Antibody changes at the surface of pyocin activator protein PrtN

The binder, an antibody Fv, covers a patch of strands and loops on pyocin activator protein PrtN from unclassified Planctomycetota, where exposed hydrophobic side chains lie near charged ones. All structures and effects here come from computation, and none has been confirmed by experiment.

Target: MSSNSEVKSIGIIKDLAELPLGAIISEDALAKIFDRHQVSVKRAVERKELPPSVRLFGEPVWTAGTLIAHLEKRLRVAADEQTKLEKRIGELTA

Starting Fv: VH: QVQLVQSGAEVKKPGASVKVSCKASGYTFTEYNIHWVRQAPGQRLEWMGWIRPSNGKTRYSQKFQDRVTITRDTSTTTAYMELSSLRSEDTAVYYCALLGPGNYPDAPNIWGQGTMVTVSS VL: DIVMTQSPDSLAVSLGERATINCKSSQSLSSPGLPNDPLAWYQQKPGQPPNLLIYWASTRASGVPDRFSGSGSGTDFTLTISSLQAEDVAVYYCHQYGSVPSTFGGGTKVEIK

Modelled complex:
Amino acid sequence: MSSNSEVKSIGIIKDLAELPLGAIISEDALAKIFDRHQVSVKRAVERKELPPSVRLFGEPVWTAGTLIAHLEKRLRVAADEQTKLEKRIGELTA
Amino acid sequence: QVQLVQSGAEVKKPGASVKVSCKASGYTFTEYNIHWVRQAPGQRLEWMGWIRPSNGKTRYSQKFQDRVTITRDTSTTTAYMELSSLRSEDTAVYYCALLGPGNYPDAPNIWGQGTMVTVSS
Amino acid sequence: DIVMTQSPDSLAVSLGERATINCKSSQSLSSPGLPNDPLAWYQQKPGQPPNLLIYWASTRASGVPDRFSGSGSGTDFTLTISSLQAEDVAVYYCHQYGSVPSTFGGGTKVEIK
């Protein structure tokens, strides 16, 4: 995850955090939040970058808490990968 | 005030179509899906489908999928439900409603006043 | 389709006494990703649209008196009116909104004994 991608994820987390953790987020509502940060929900679904949804009236929905937890996990994984890369580069230049 | 105001009662013959309107006011029209639910006299409520006003996407109950068309006009903040090939069993009160998951607040409990559609020969 | 079965079909209760209405779904409504089960209770009086009482199985809608409570999970749900009032005479419906089509129970008519 690039630095620009991390900034976008942090912005999305901040928007979601203004809601109760149990708040129900429709696919349409999630798309509006993602659009503010120049992120495509459709692309995220295709890339399996969203947690599993549940269905209400046949619509995929998430809770704000589930979305926040997933995005925070993805940021932590990206941070770990960056640390591993920096360590490998340091070993090659030593 | 959030309101859903429906068109007036209709009397139809079998085989005809009916189109019921649902004028929304007092909120941002694209914020919530609009559902259609009917109730035959003395019977339970029956969900027919919904429309997402922001893009016109619909979802229908399989029972009605071949005969129902739900549309909207964002310039007039109005949703429409058209039911074709009417039968006497379609005699019912038809409601539009704001149901199901909402963004903020949770799904509002707002129903139109209902439209009686009578199908008789 | 998920079939919603209500019992009893009708119920006569003295003023101030407890009314209990049961609703059973043909399949579990529970989902790990939801805050609670997607089950609502509606009150309907003659000539009026339904009025929401309870959603998420046990959450009271805004403006609904404390005497109305919902309980249950999975396939078995209950609406309780702790002290029946004259204005509670109505038909009550349970409603599942997890699966398409969303479905309603057959209704329970509540009357004063």

Numbering runs sequentially along each chain. Each design is compared with the parent sequence, the leading design at that point.

1. Heavy-chain S54G is paired with light-chain Y97N. The serine grazes target D28, while the tyrosine lies against target L56 and F57 and shares a backbone hydrogen bond with F57. The predicted effect is negative. No reliable binding arrangement emerges; losing the aromatic ring may matter, but the two changes cannot be separated.

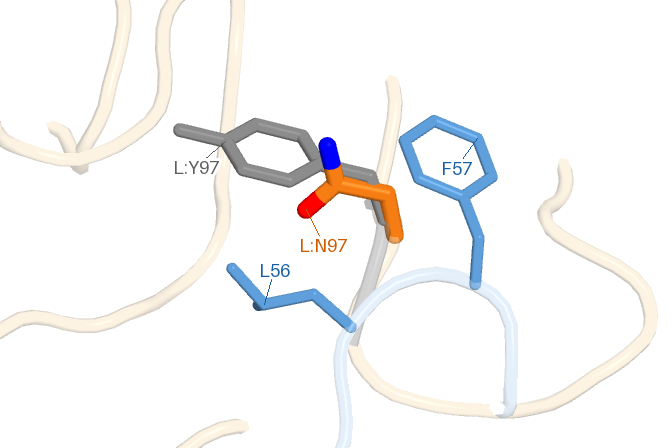
Light-chain Y97N, overlaid on the parent's pose near target L56 and F57, with the old side chain gray, the new one orange and target residues blue. Each close-up shows one of several predicted models, with close polar atoms joined by dashes; a bond that most other predictions lack is treated as absent in the text.

2. Heavy-chain R52S replaces an arginine salt-bridged to target E59, and light-chain S31T replaces a serine that brushes target V54. The predicted effect is neutral, and the parent stays. The new serine only skims target D28, while the threonine settles against V54 and heavy-chain Y104 reaches target I33. These hydrophobic gains may offset the lost bridge.

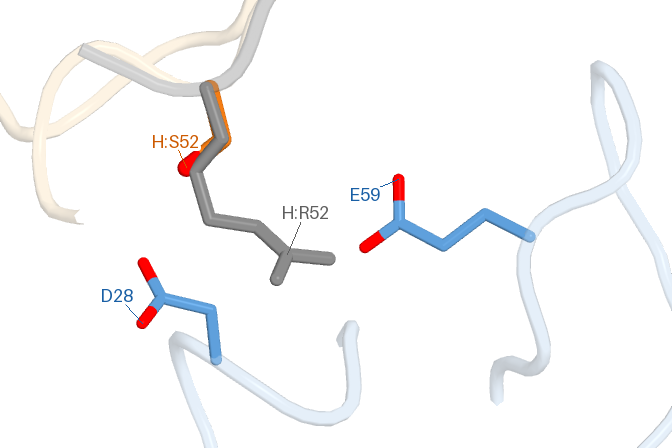
Heavy-chain R52S with target D28 and E59.

3. Heavy-chain P101Y changes a CDR-H3 proline in faint contact with target L56. Here the predicted effect is positive, and the design becomes the parent sequence. The tyrosine rests against target F57, probably helping to enclose that ring.

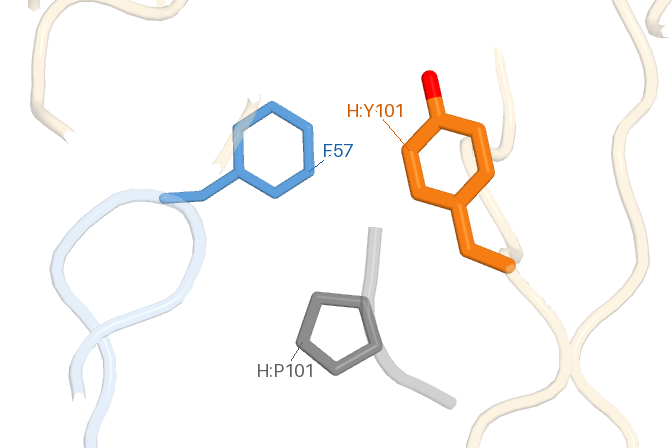
Heavy-chain P101Y beside target F57, with the old binder overlaid on the new pose.

4. Heavy-chain N103Y changes an asparagine that, in this parent, just reaches target I24. The predicted effect is positive, so Y103 is carried forward. Its ring covers target I24, L56 and V61, a hydrophobic patch that likely suits it better than a small amide. Heavy-chain S54 also gains a hydrogen bond to target D28, though light-chain Y97 loses its backbone bond to target F57.

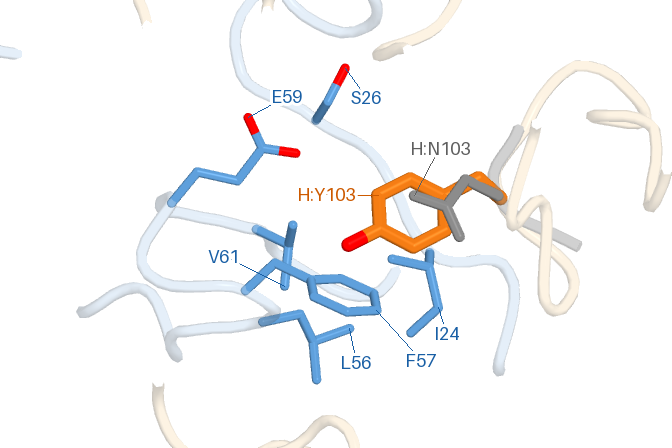
Heavy-chain N103Y among target I24, L56 and V61.

5. Heavy-chain Y101K puts lysine in place of the ring lying against target F57. A large negative effect is predicted. The complex has no dependable pose, plausibly because a flexible, charged side chain is a poor partner for phenylalanine.

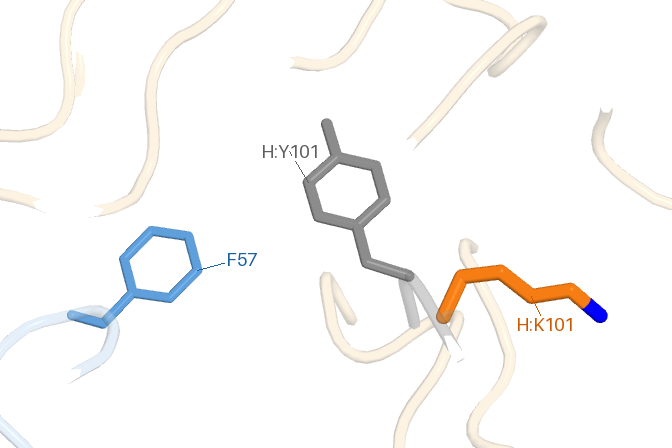
Heavy-chain Y101K near target F57.

6. Heavy-chain Y103F removes the hydroxyl from the tyrosine covering target I24, L56 and V61. The predicted effect is negative. Phenylalanine keeps I24 and L56 but misses V61, and target E59 trades a hydrogen bond from heavy-chain N33 for a salt bridge with heavy-chain K57. The hydroxyl may add reach or help position the ring.

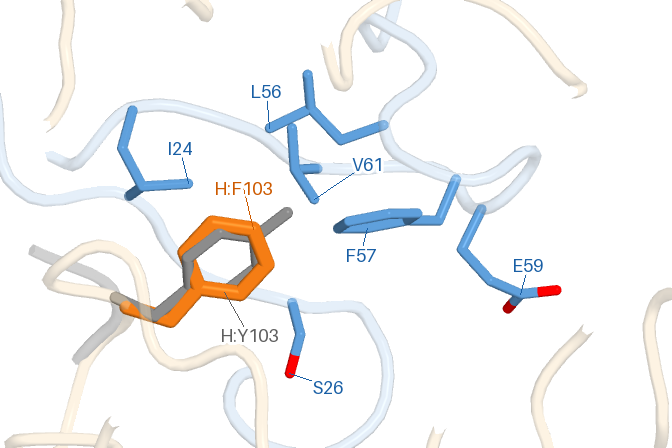
Heavy-chain Y103F with target I24, L56, E59 and V61.

7. Heavy-chain P108I and light-chain S31D alter two residues with no lasting hold on the target. Together they have a positive predicted effect, and both enter the parent sequence. The isoleucine stays off the target and the aspartate only grazes target V54. Elsewhere, heavy-chain R52 gains a salt bridge to target E27 and heavy-chain Y104 meets target A29. The benefit may come indirectly through loop shape, and neither change can be credited alone.

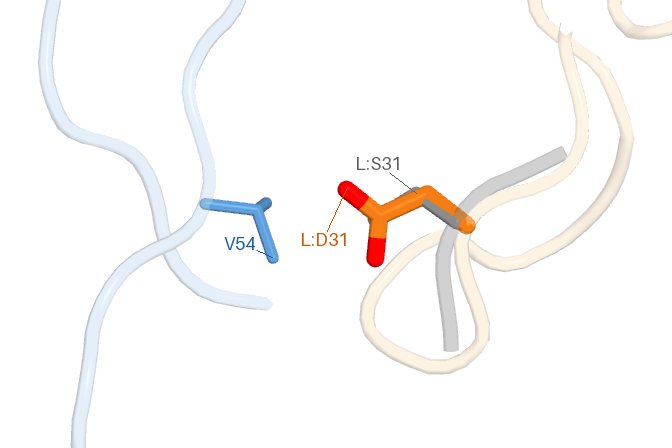
Light-chain S31D beside target V54.

8. Light-chain P35E changes a CDR-L1 proline seated against target G22 and I24. The predicted effect is strongly negative. Glutamate retains only a slight touch on G22, light-chain L34 leaves target L56, and heavy-chain W50 loses its nonpolar contact with target F57. Proline probably supplies both a hydrophobic face and a stiff loop, neither of which glutamate offers.

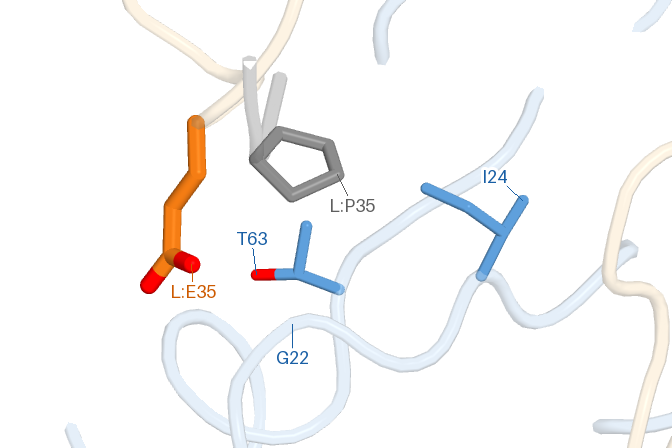
Light-chain P35E near target G22, I24 and T63.

9. Heavy-chain Y104L changes a tyrosine nestled among target L19, I25, A29 and I33, its backbone hydrogen-bonded to target I24. The result is a large negative predicted effect. Leucine keeps the backbone bond and A29 but loses the rest, and heavy-chain E31 loses its salt bridge to target K32. Leucine is hydrophobic but seems too short to fill this pocket.

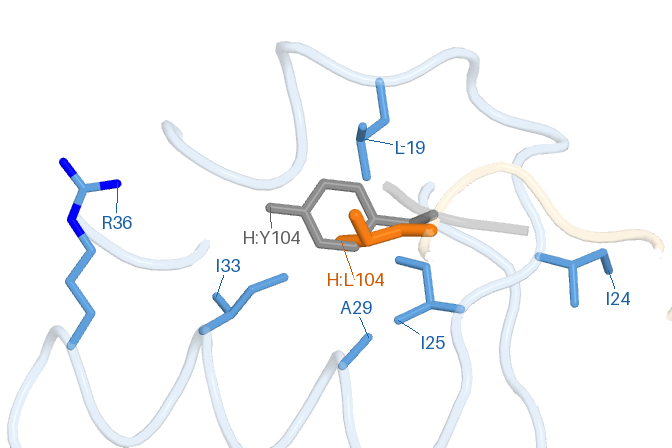
Heavy-chain Y104L among target L19, I25, A29 and I33.

10. Heavy-chain H35W enlarges a histidine that sits against target F57. The predicted effect is sharply negative. Tryptophan still meets F57, but heavy-chain L99 no longer does, and the hydrogen bonds from heavy-chain N33 to target E59 and heavy-chain R59 to target G58 disappear. The larger ring likely crowds a snug site.

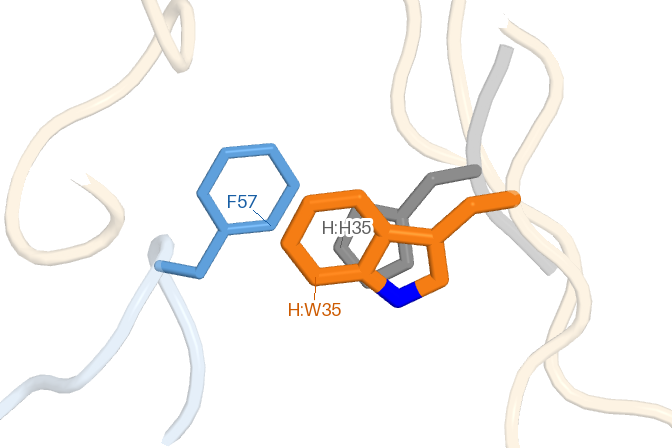
Heavy-chain H35W against target F57.

11. Heavy-chain L99M and Y104Q change a leucine touching target F57 and the tyrosine filling the pocket around target I25. For the pair, the predicted effect is strongly negative. Methionine keeps the F57 contact, whereas glutamine merely brushes target L19 and loses the backbone bond to target I24. Salt bridges to target E27 and K32 also go. The emptied pocket is the likelier cause, given Y104L, though methionine may contribute.

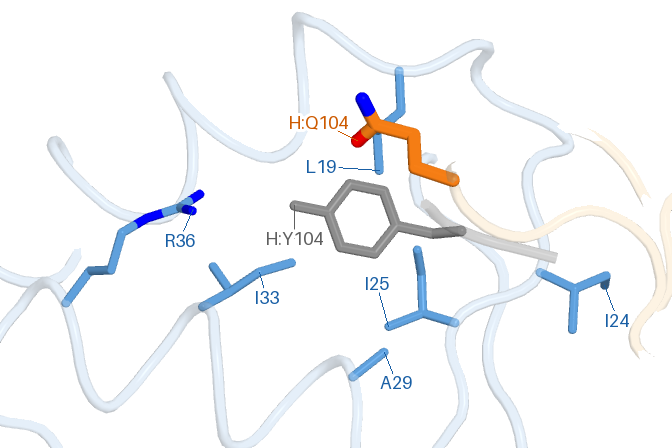
Heavy-chain Y104Q with target L19, I24, I25, A29 and I33.

12. Heavy-chain Y103N restores the starting asparagine where tyrosine now lies over target I24 and L56. This carries a large negative predicted effect. Asparagine reaches only I24, again suggesting that the patch needs a broad ring.

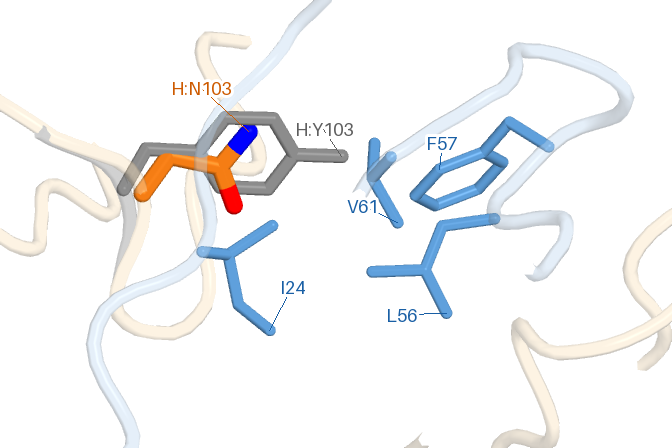
Heavy-chain Y103N near target I24 and L56.

13. Heavy-chain R52G removes the arginine bridging target E27 and E59, while light-chain G98E replaces a glycine that skims target R55 and L56. The predicted effect is negative. The new glycine makes no stable contact, and the glutamate forms a backbone hydrogen bond with target F57. Lost charge pairing may be responsible, but R52S was tolerated in a design made before the E27 bridge appeared, and G98E could share the cost.

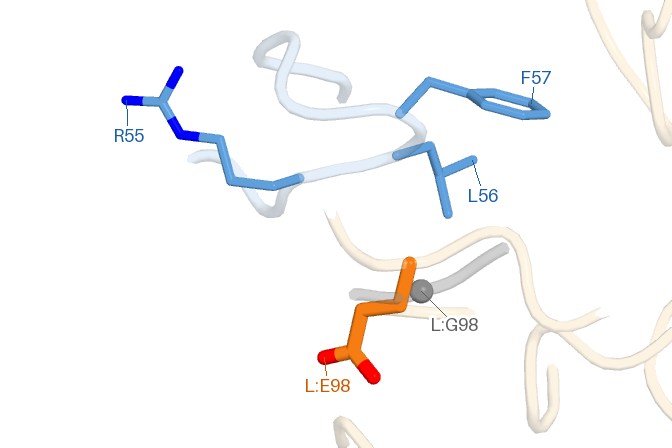
Light-chain G98E beside target R55, L56 and F57.

14. Heavy-chain Y103D swaps the ring over target I24 and L56 for an acid. The effect is predicted to be strongly negative. Aspartate contacts target A23 instead, and heavy-chain G102 and Y104 lose their backbone bonds to I24. A charge on this hydrophobic patch probably displaces the loop.

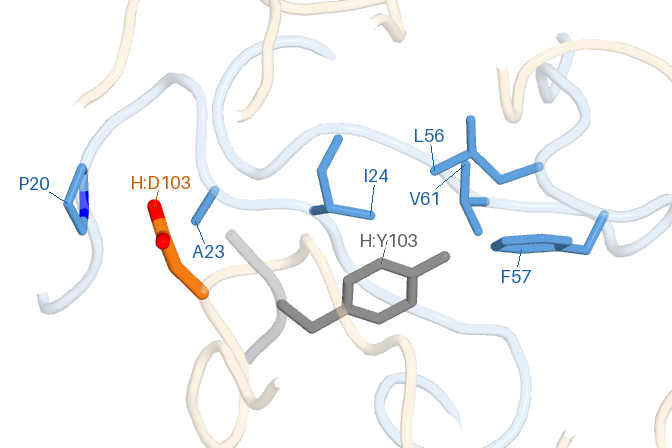
Heavy-chain Y103D with target A23, I24 and L56.

15. Heavy-chain Y103H places a smaller, more polar ring where tyrosine meets target I24 and L56. Its predicted effect is negative. Histidine holds I24 but not L56. It costs less than asparagine or aspartate, consistent with a ring offering partial cover.

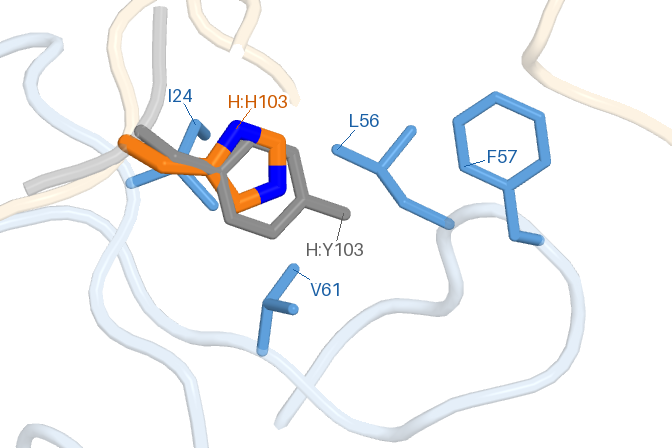
Heavy-chain Y103H near target I24 and L56.

16. Heavy-chain E31Q and Y101W change the glutamate paired with target K32 and the tyrosine against target F57. A large negative effect is predicted for the combination. Glutamine only grazes K32, tryptophan finds no consistent contact, and heavy-chain R52 loses target E27. The missing charge, an oversized ring or both could be responsible.

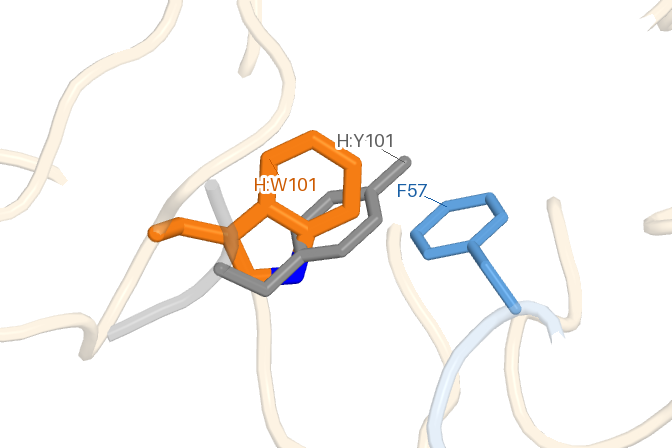
Heavy-chain Y101W near target F57.

17. Heavy-chain Y104W enlarges the ring lodged among target L19, I25, A29 and I33. The predicted effect is negative, though milder than with leucine. Tryptophan keeps all these contacts and the backbone bond to target I24, so the contacts do not explain the decline.

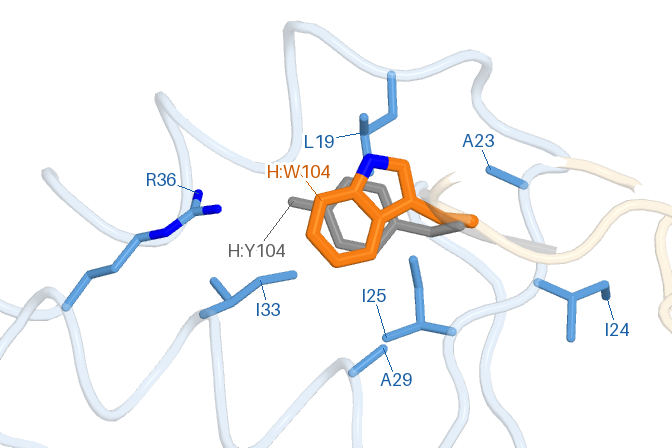
Heavy-chain Y104W among target L19, I25, A29 and I33.

Design 7 is the best overall, carrying heavy-chain P101Y, N103Y and P108I with light-chain S31D. Its predicted effect relative to the start is strongly positive, and the modelled interface is moderately confident.

Final Fv: VH: QVQLVQSGAEVKKPGASVKVSCKASGYTFTEYNIHWVRQAPGQRLEWMGWIRPSNGKTRYSQKFQDRVTITRDTSTTTAYMELSSLRSEDTAVYYCALLGYGYYPDAINIWGQGTMVTVSS VL: DIVMTQSPDSLAVSLGERATINCKSSQSLSDPGLPNDPLAWYQQKPGQPPNLLIYWASTRASGVPDRFSGSGSGTDFTLTISSLQAEDVAVYYCHQYGSVPSTFGGGTKVEIK

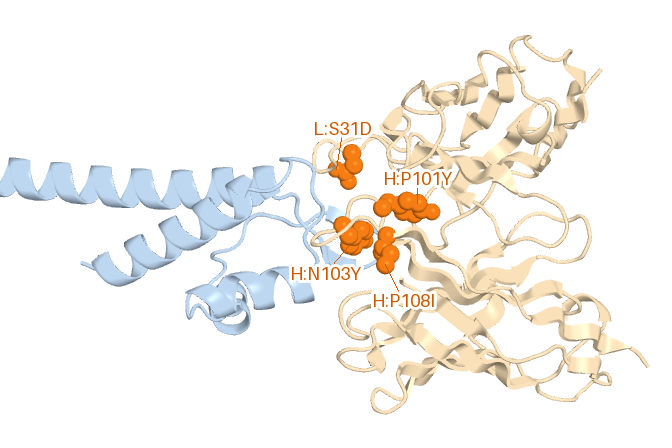
The final complex, with the target pale blue, the binder pale orange and side chains that differ from the start as orange spheres.

The predictions favor a close-fitting, largely aromatic enclosure for target F57, built from heavy-chain H35, W47, W50, L99 and Y101 and light-chain H95, Y97, V100 and S102. Tyrosine is also preferred at heavy-chain 103, over target I24 and L56, and at heavy-chain 104, in the pocket of target L19, I25, A29 and I33. Backbone bonds from heavy-chain G102 and Y104 hold that loop to target I24, and light-chain L34, P35 and W56 add hydrophobic cover nearby. At the rim, heavy-chain R52 pairs with target E27 and E59 and heavy-chain E31 with target K32, though neither residue's value is isolated. The predictions argue against charge at heavy-chain 101 or 103 or light-chain 35, against smaller side chains at heavy-chain 103 or 104, and against tryptophan at heavy-chain 35 or 104.